Engineer: The binder covers a surface of a bacterial integron cassette protein where a strand lies beside a short helical stretch, with hydrophobic side chains flanked by charged ones.

The target sequence is: MKSLKNGKNISRPEITNISEHGFWILLDKKEYFLPFAKYPWFKDAKISSLIKVKLLHGHHLHWPELDVDLTIEILDNPEKYPLNYS

The starting minibinder, 91 residues long, is: SKRVVREFFEEAIEELKGDEDFEKWANKTLKQVESMDDIREMIKYLKKVRDEDVKIMGKINILDDIVEINYYSMAYRVLTRSIEYLEDLLQ

Analyst: Every structure and outcome here is computed, and none is confirmed by experiment. Each design is compared with the parent sequence, meaning the best so far.

Engineer: Binder M57, in helix 3, rests against target I47, S48 and I51 and shares a backbone hydrogen bond with S48. What does M57Y do?

Analyst: It ranks far worse. No reliable bound arrangement emerges, so I can only infer that tyrosine's hydroxyl-tipped ring suits this largely nonpolar spot poorly.

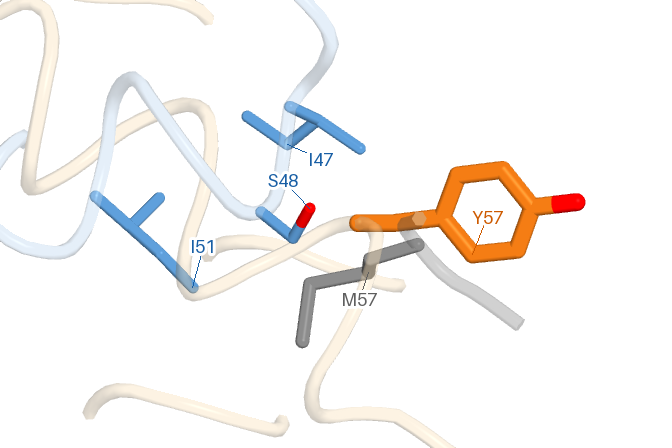
M57Y laid onto the parent's pose, with the old side chain gray, the new one orange and target I47, S48 and I51 blue. Here and below, any dashes link polar atoms that lie close in one sampled model; some don't hold up in repeat predictions, and the text doesn't count them.

Engineer: And M57F, replacing that same methionine?

Analyst: Predicted affinity is about unchanged, so methionine stays. Phenylalanine only grazes target I47, while binder I60 loses its packing against I47 and binder N61 its contacts with target K46. Those losses leave the tie unexplained, but the comparison points to tyrosine's hydroxyl as the earlier problem.

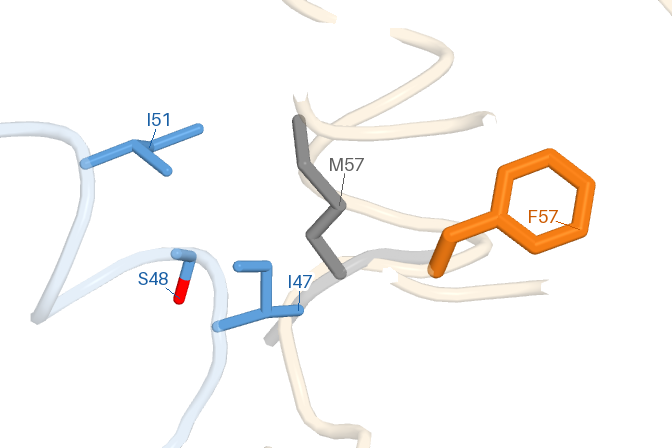
M57F beside target I47, S48 and I51.

Engineer: In binder helix 4, R77 touches target T16 and E14, forming a salt bridge with the latter. How does R77K fare?

Analyst: It is predicted to impair binding severely. The binder's placement becomes uncertain. Lysine keeps the charge, so arginine's reach or broad guanidinium group probably matters.

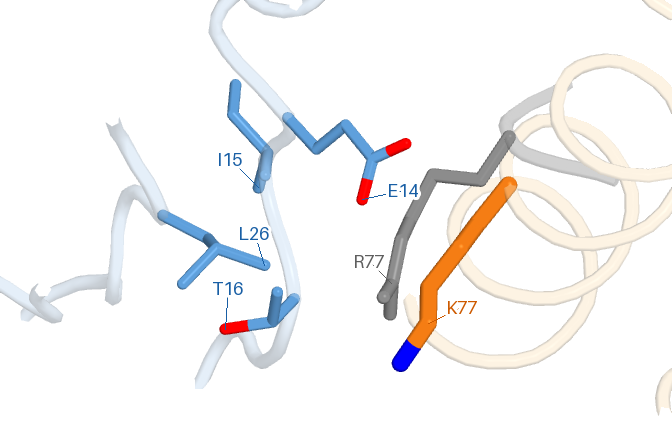
R77K with target E14, I15, T16 and L26.

Engineer: S73, in the same helix, hydrogen-bonds to the backbone of target I15. What about S73Y?

Analyst: Predicted affinity is much lower, and the complex is poorly defined. A large ring probably cannot fit so close to the target strand.

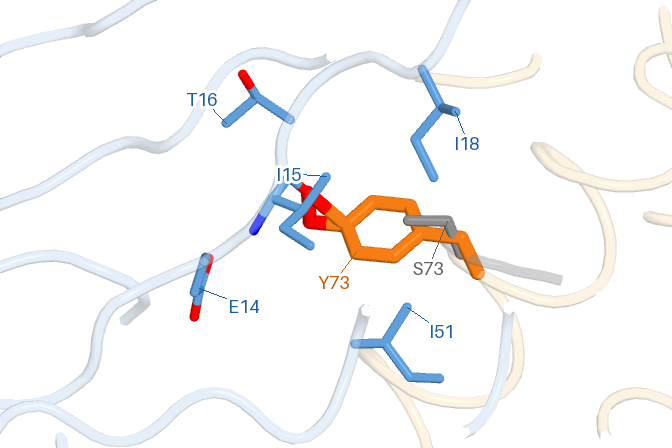
S73Y near target E14, I15, T16, I18 and I51.

Engineer: Binder I66, early in helix 4, contacts target S19. What follows from I66R?

Analyst: That design ranks far worse, with no dependable pose. A long, charged side chain may be costly where a compact hydrocarbon meets the target.

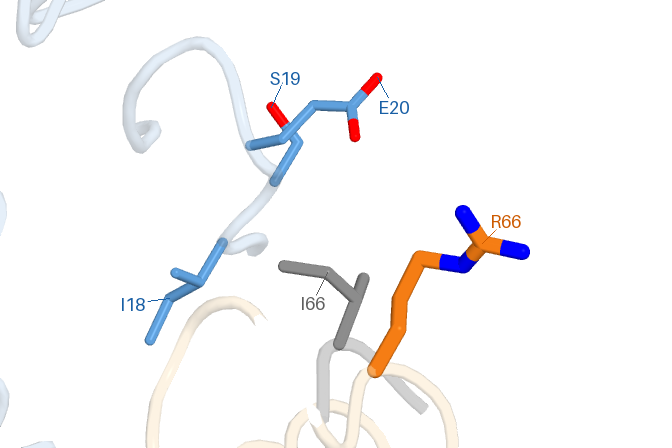
I66R beside target I18, S19 and E20.

Engineer: Further along that helix, Y76 leans on target I51. How about Y76L?

Analyst: The replacement is predicted to impair binding greatly. Its contacts are uncertain, but leucine may lack the reach and flat face needed to cover I51.

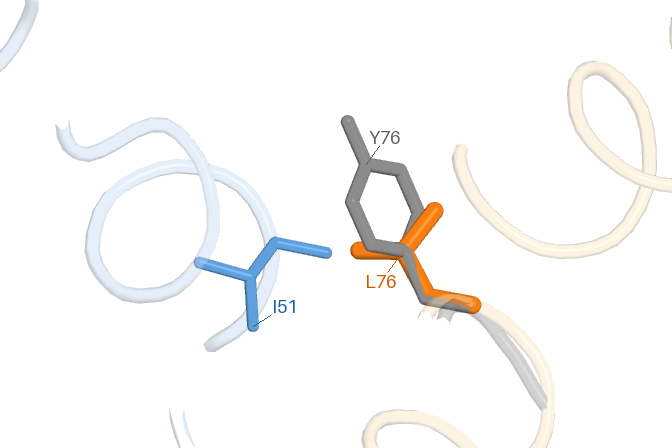
Y76L laid onto the parent's pose beside target I51.

Engineer: Binder E84, late in helix 4, forms a salt bridge with target R12. What happens with E84L?

Analyst: Predicted affinity is far lower. The binder finds no convincing placement, plausibly because leucine cannot pair with the arginine's positive charge.

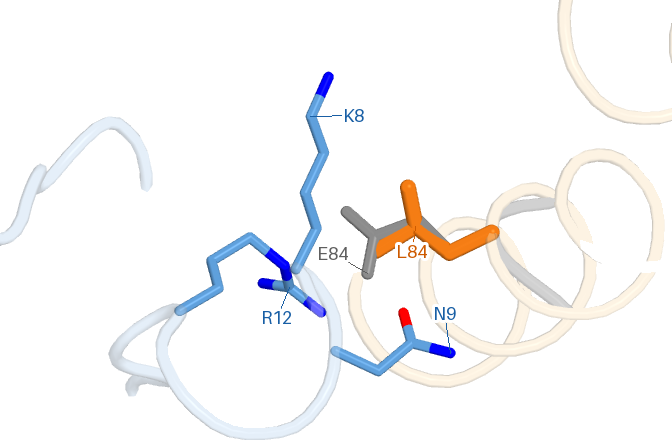
E84L laid onto the parent's pose near target K8, N9 and R12.

Engineer: L63, in the binder loop before helix 4, sits against target F36 and K43. And L63Y?

Analyst: It ranks worse, though the drop is less severe. Without a trustworthy pose, crowding by the larger, stiffer side chain is only a guess.

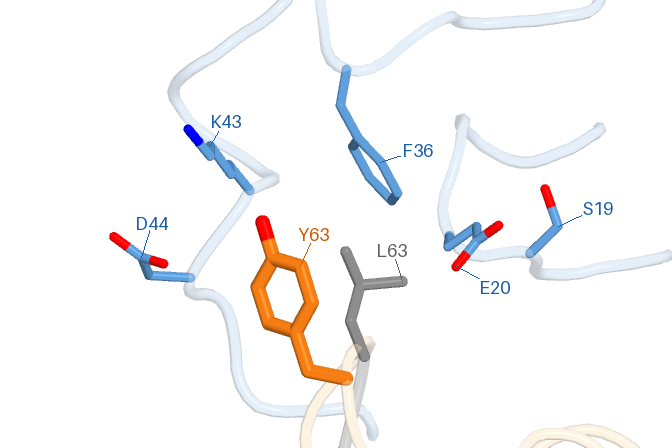
L63Y among target S19, E20, F36, K43 and D44.

Engineer: Binder N70, in helix 4, touches target I18 and hydrogen-bonds to its backbone. What does N70W give?

Analyst: Much lower predicted affinity, and no settled arrangement. Tryptophan removes the amide and adds considerable bulk, and either could disrupt the fit against the strand.

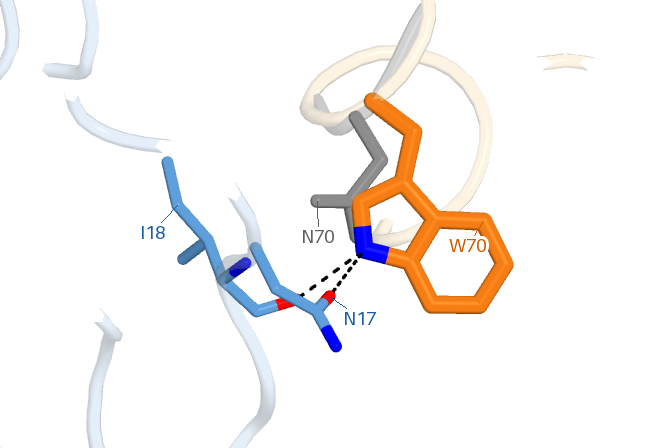
N70W beside target N17 and I18.

Engineer: Y85, also in helix 4, has no consistent target contact. How does Y85N compare?

Analyst: It ranks about the same and is not kept. Asparagine makes no lasting contact either, which probably explains the indifference.

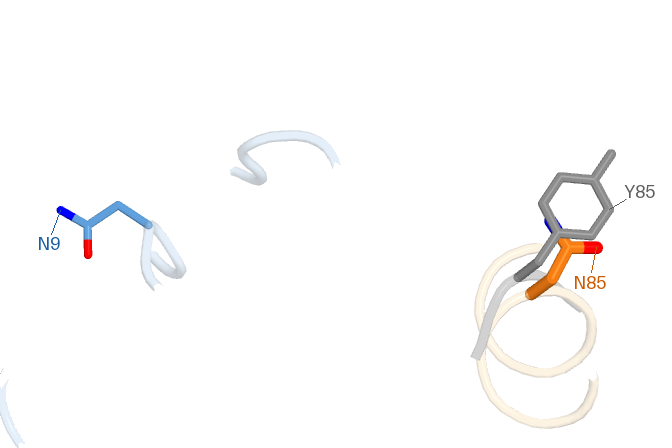
Y85N with target N9.

Engineer: Returning to binder E84 and its salt bridge with target R12, what about E84D?

Analyst: Predicted affinity holds roughly level, and glutamate stays. Aspartate preserves the bridge despite being shorter. Taken with the leucine result, this suggests that negative charge matters more here than length.

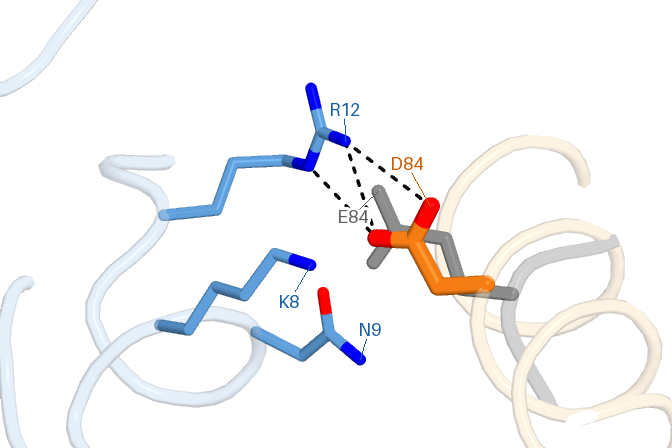
E84D near target K8, N9 and R12.

Engineer: Binder I69, in helix 4, nestles against target I18 and I47. What does I69V do?

Analyst: It is predicted to improve binding, and this design becomes the parent sequence. Valine touches the same residues, so the contacts alone don't explain the gain. Having one carbon fewer may let the helix settle more comfortably.

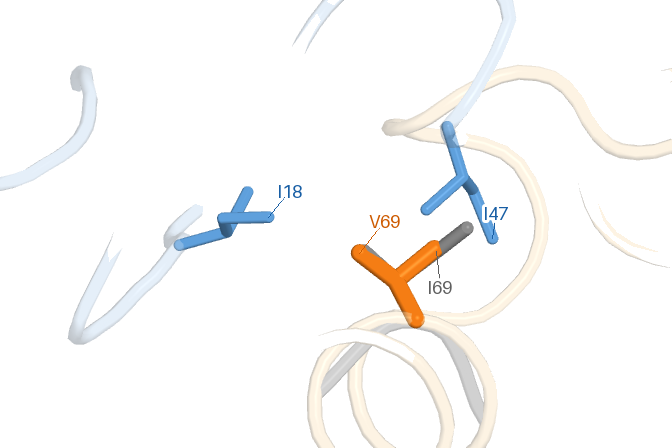
I69V with target I18 and I47.

Engineer: T80, on the same helix, lies against target R12. How does T80D fare?

Analyst: It ranks worse than the new parent sequence, so threonine stays. Aspartate does form a salt bridge with R12. Perhaps that fails to repay the cost of stripping water from a charge, or of placing it near binder E84.

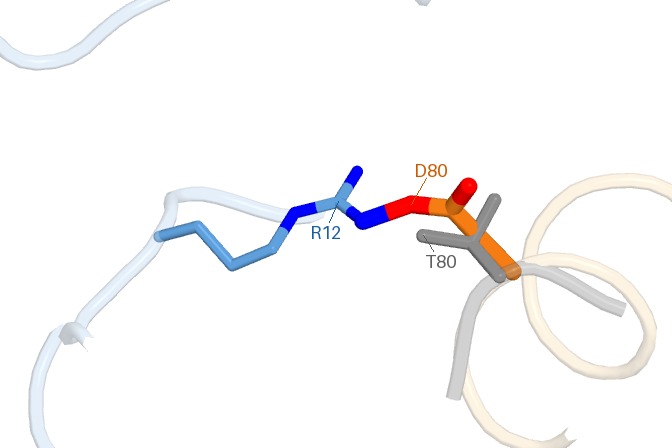
T80D beside target R12.

Engineer: In the current parent sequence, I66 touches target I18 and S19. What about I66L?

Analyst: Predicted affinity is higher, and L66 is carried forward alongside V69. Leucine keeps the same partners. Unlike arginine it preserves the hydrophobic character, and its different branching may fit better or favor the helix.

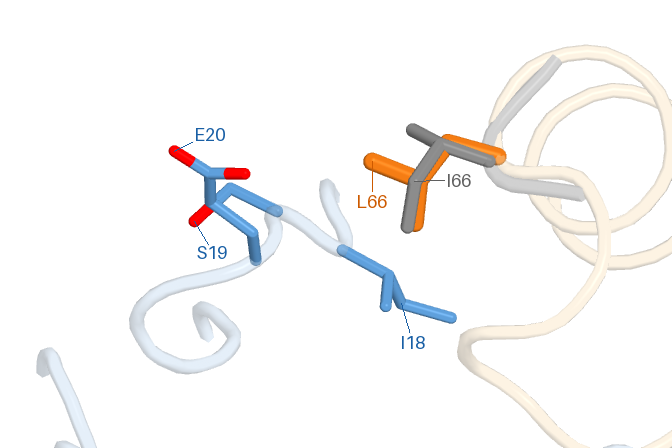
I66L beside target I18, S19 and E20.

Engineer: Binder loop residue N61 rests on target K46 and hydrogen-bonds to it. What comes of N61H?

Analyst: The ranking hardly moves, so asparagine is retained. Histidine still touches K46 but loses the hydrogen bond, while the backbone of binder G58 gains one to K46, possibly compensating.

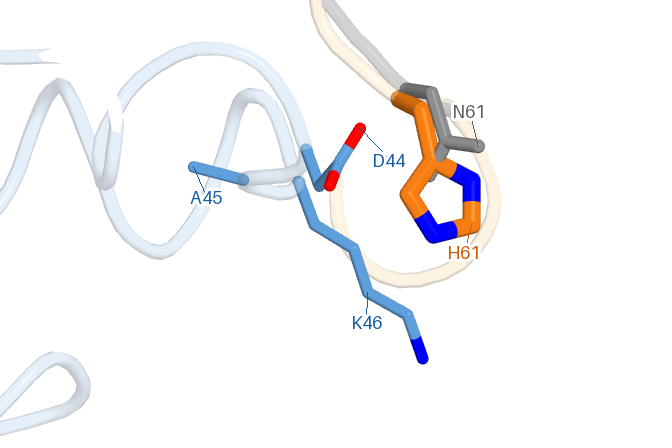
N61H near target D44, A45 and K46.

Engineer: Back at binder S73, with its hydrogen bond to the target I15 backbone, how does S73V do?

Analyst: It ranks better and joins the parent sequence. Valine gives up that bond and fits against target I15, T16 and I18. Binder I62 gains contact with target I18, and binder Y72 with target I47, while binder R77 loses packing against target E14 but keeps the salt bridge. A small hydrophobic group seems to fill a space too tight for tyrosine.

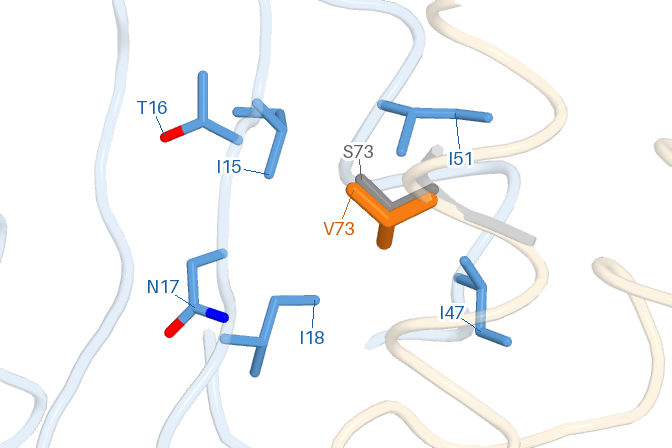
S73V among target I15, T16, N17, I18, I47 and I51.

Engineer: Which design is best overall?

Analyst: The one combining I69V, I66L and S73V, which ranks far better than the start and has a confidently predicted interface.

Its sequence is: SKRVVREFFEEAIEELKGDEDFEKWANKTLKQVESMDDIREMIKYLKKVRDEDVKIMGKINILDDLVEVNYYVMAYRVLTRSIEYLEDLLQ

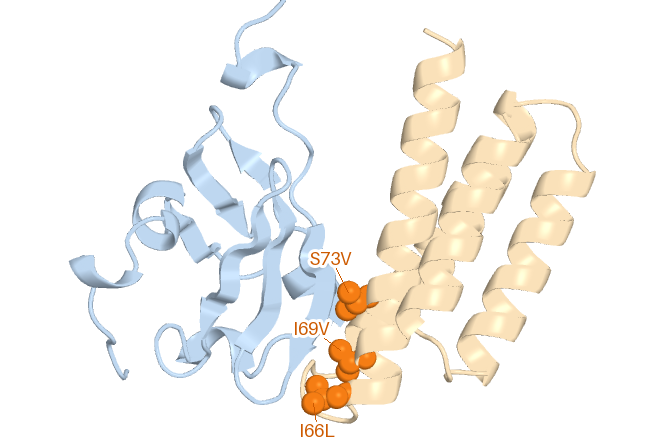
The whole final complex, with the target pale blue, the binder pale orange and side chains that differ from the start as orange spheres.

Engineer: So what does this target want from a binder?

Analyst: The predictions favor modestly sized hydrophobic side chains around target I18: leucine at binder position 66 and valine at 69 and 73. Beside them, binder N70 supplies an amide for the target backbone, and Y76 an aromatic ring for target I51. Binder M57, I60, I62 and L63 extend the nonpolar cover over target I47, I51, L50 and F36, supported by backbone hydrogen bonds.

At the charged edge, they favor arginine at binder position 77, which joins binder R81 in pairing with target E14. Target R12 is best met by an acidic residue at binder position 84 and neutral threonine at 80.

They disfavor tyrosine at binder positions 57, 63 and 73, tryptophan at 70, arginine at 66, aspartate at 80, lysine at 77, and leucine at 76 or 84. Overall, predicted binding benefits from small adjustments of hydrophobic shape that leave the existing charge pairs intact.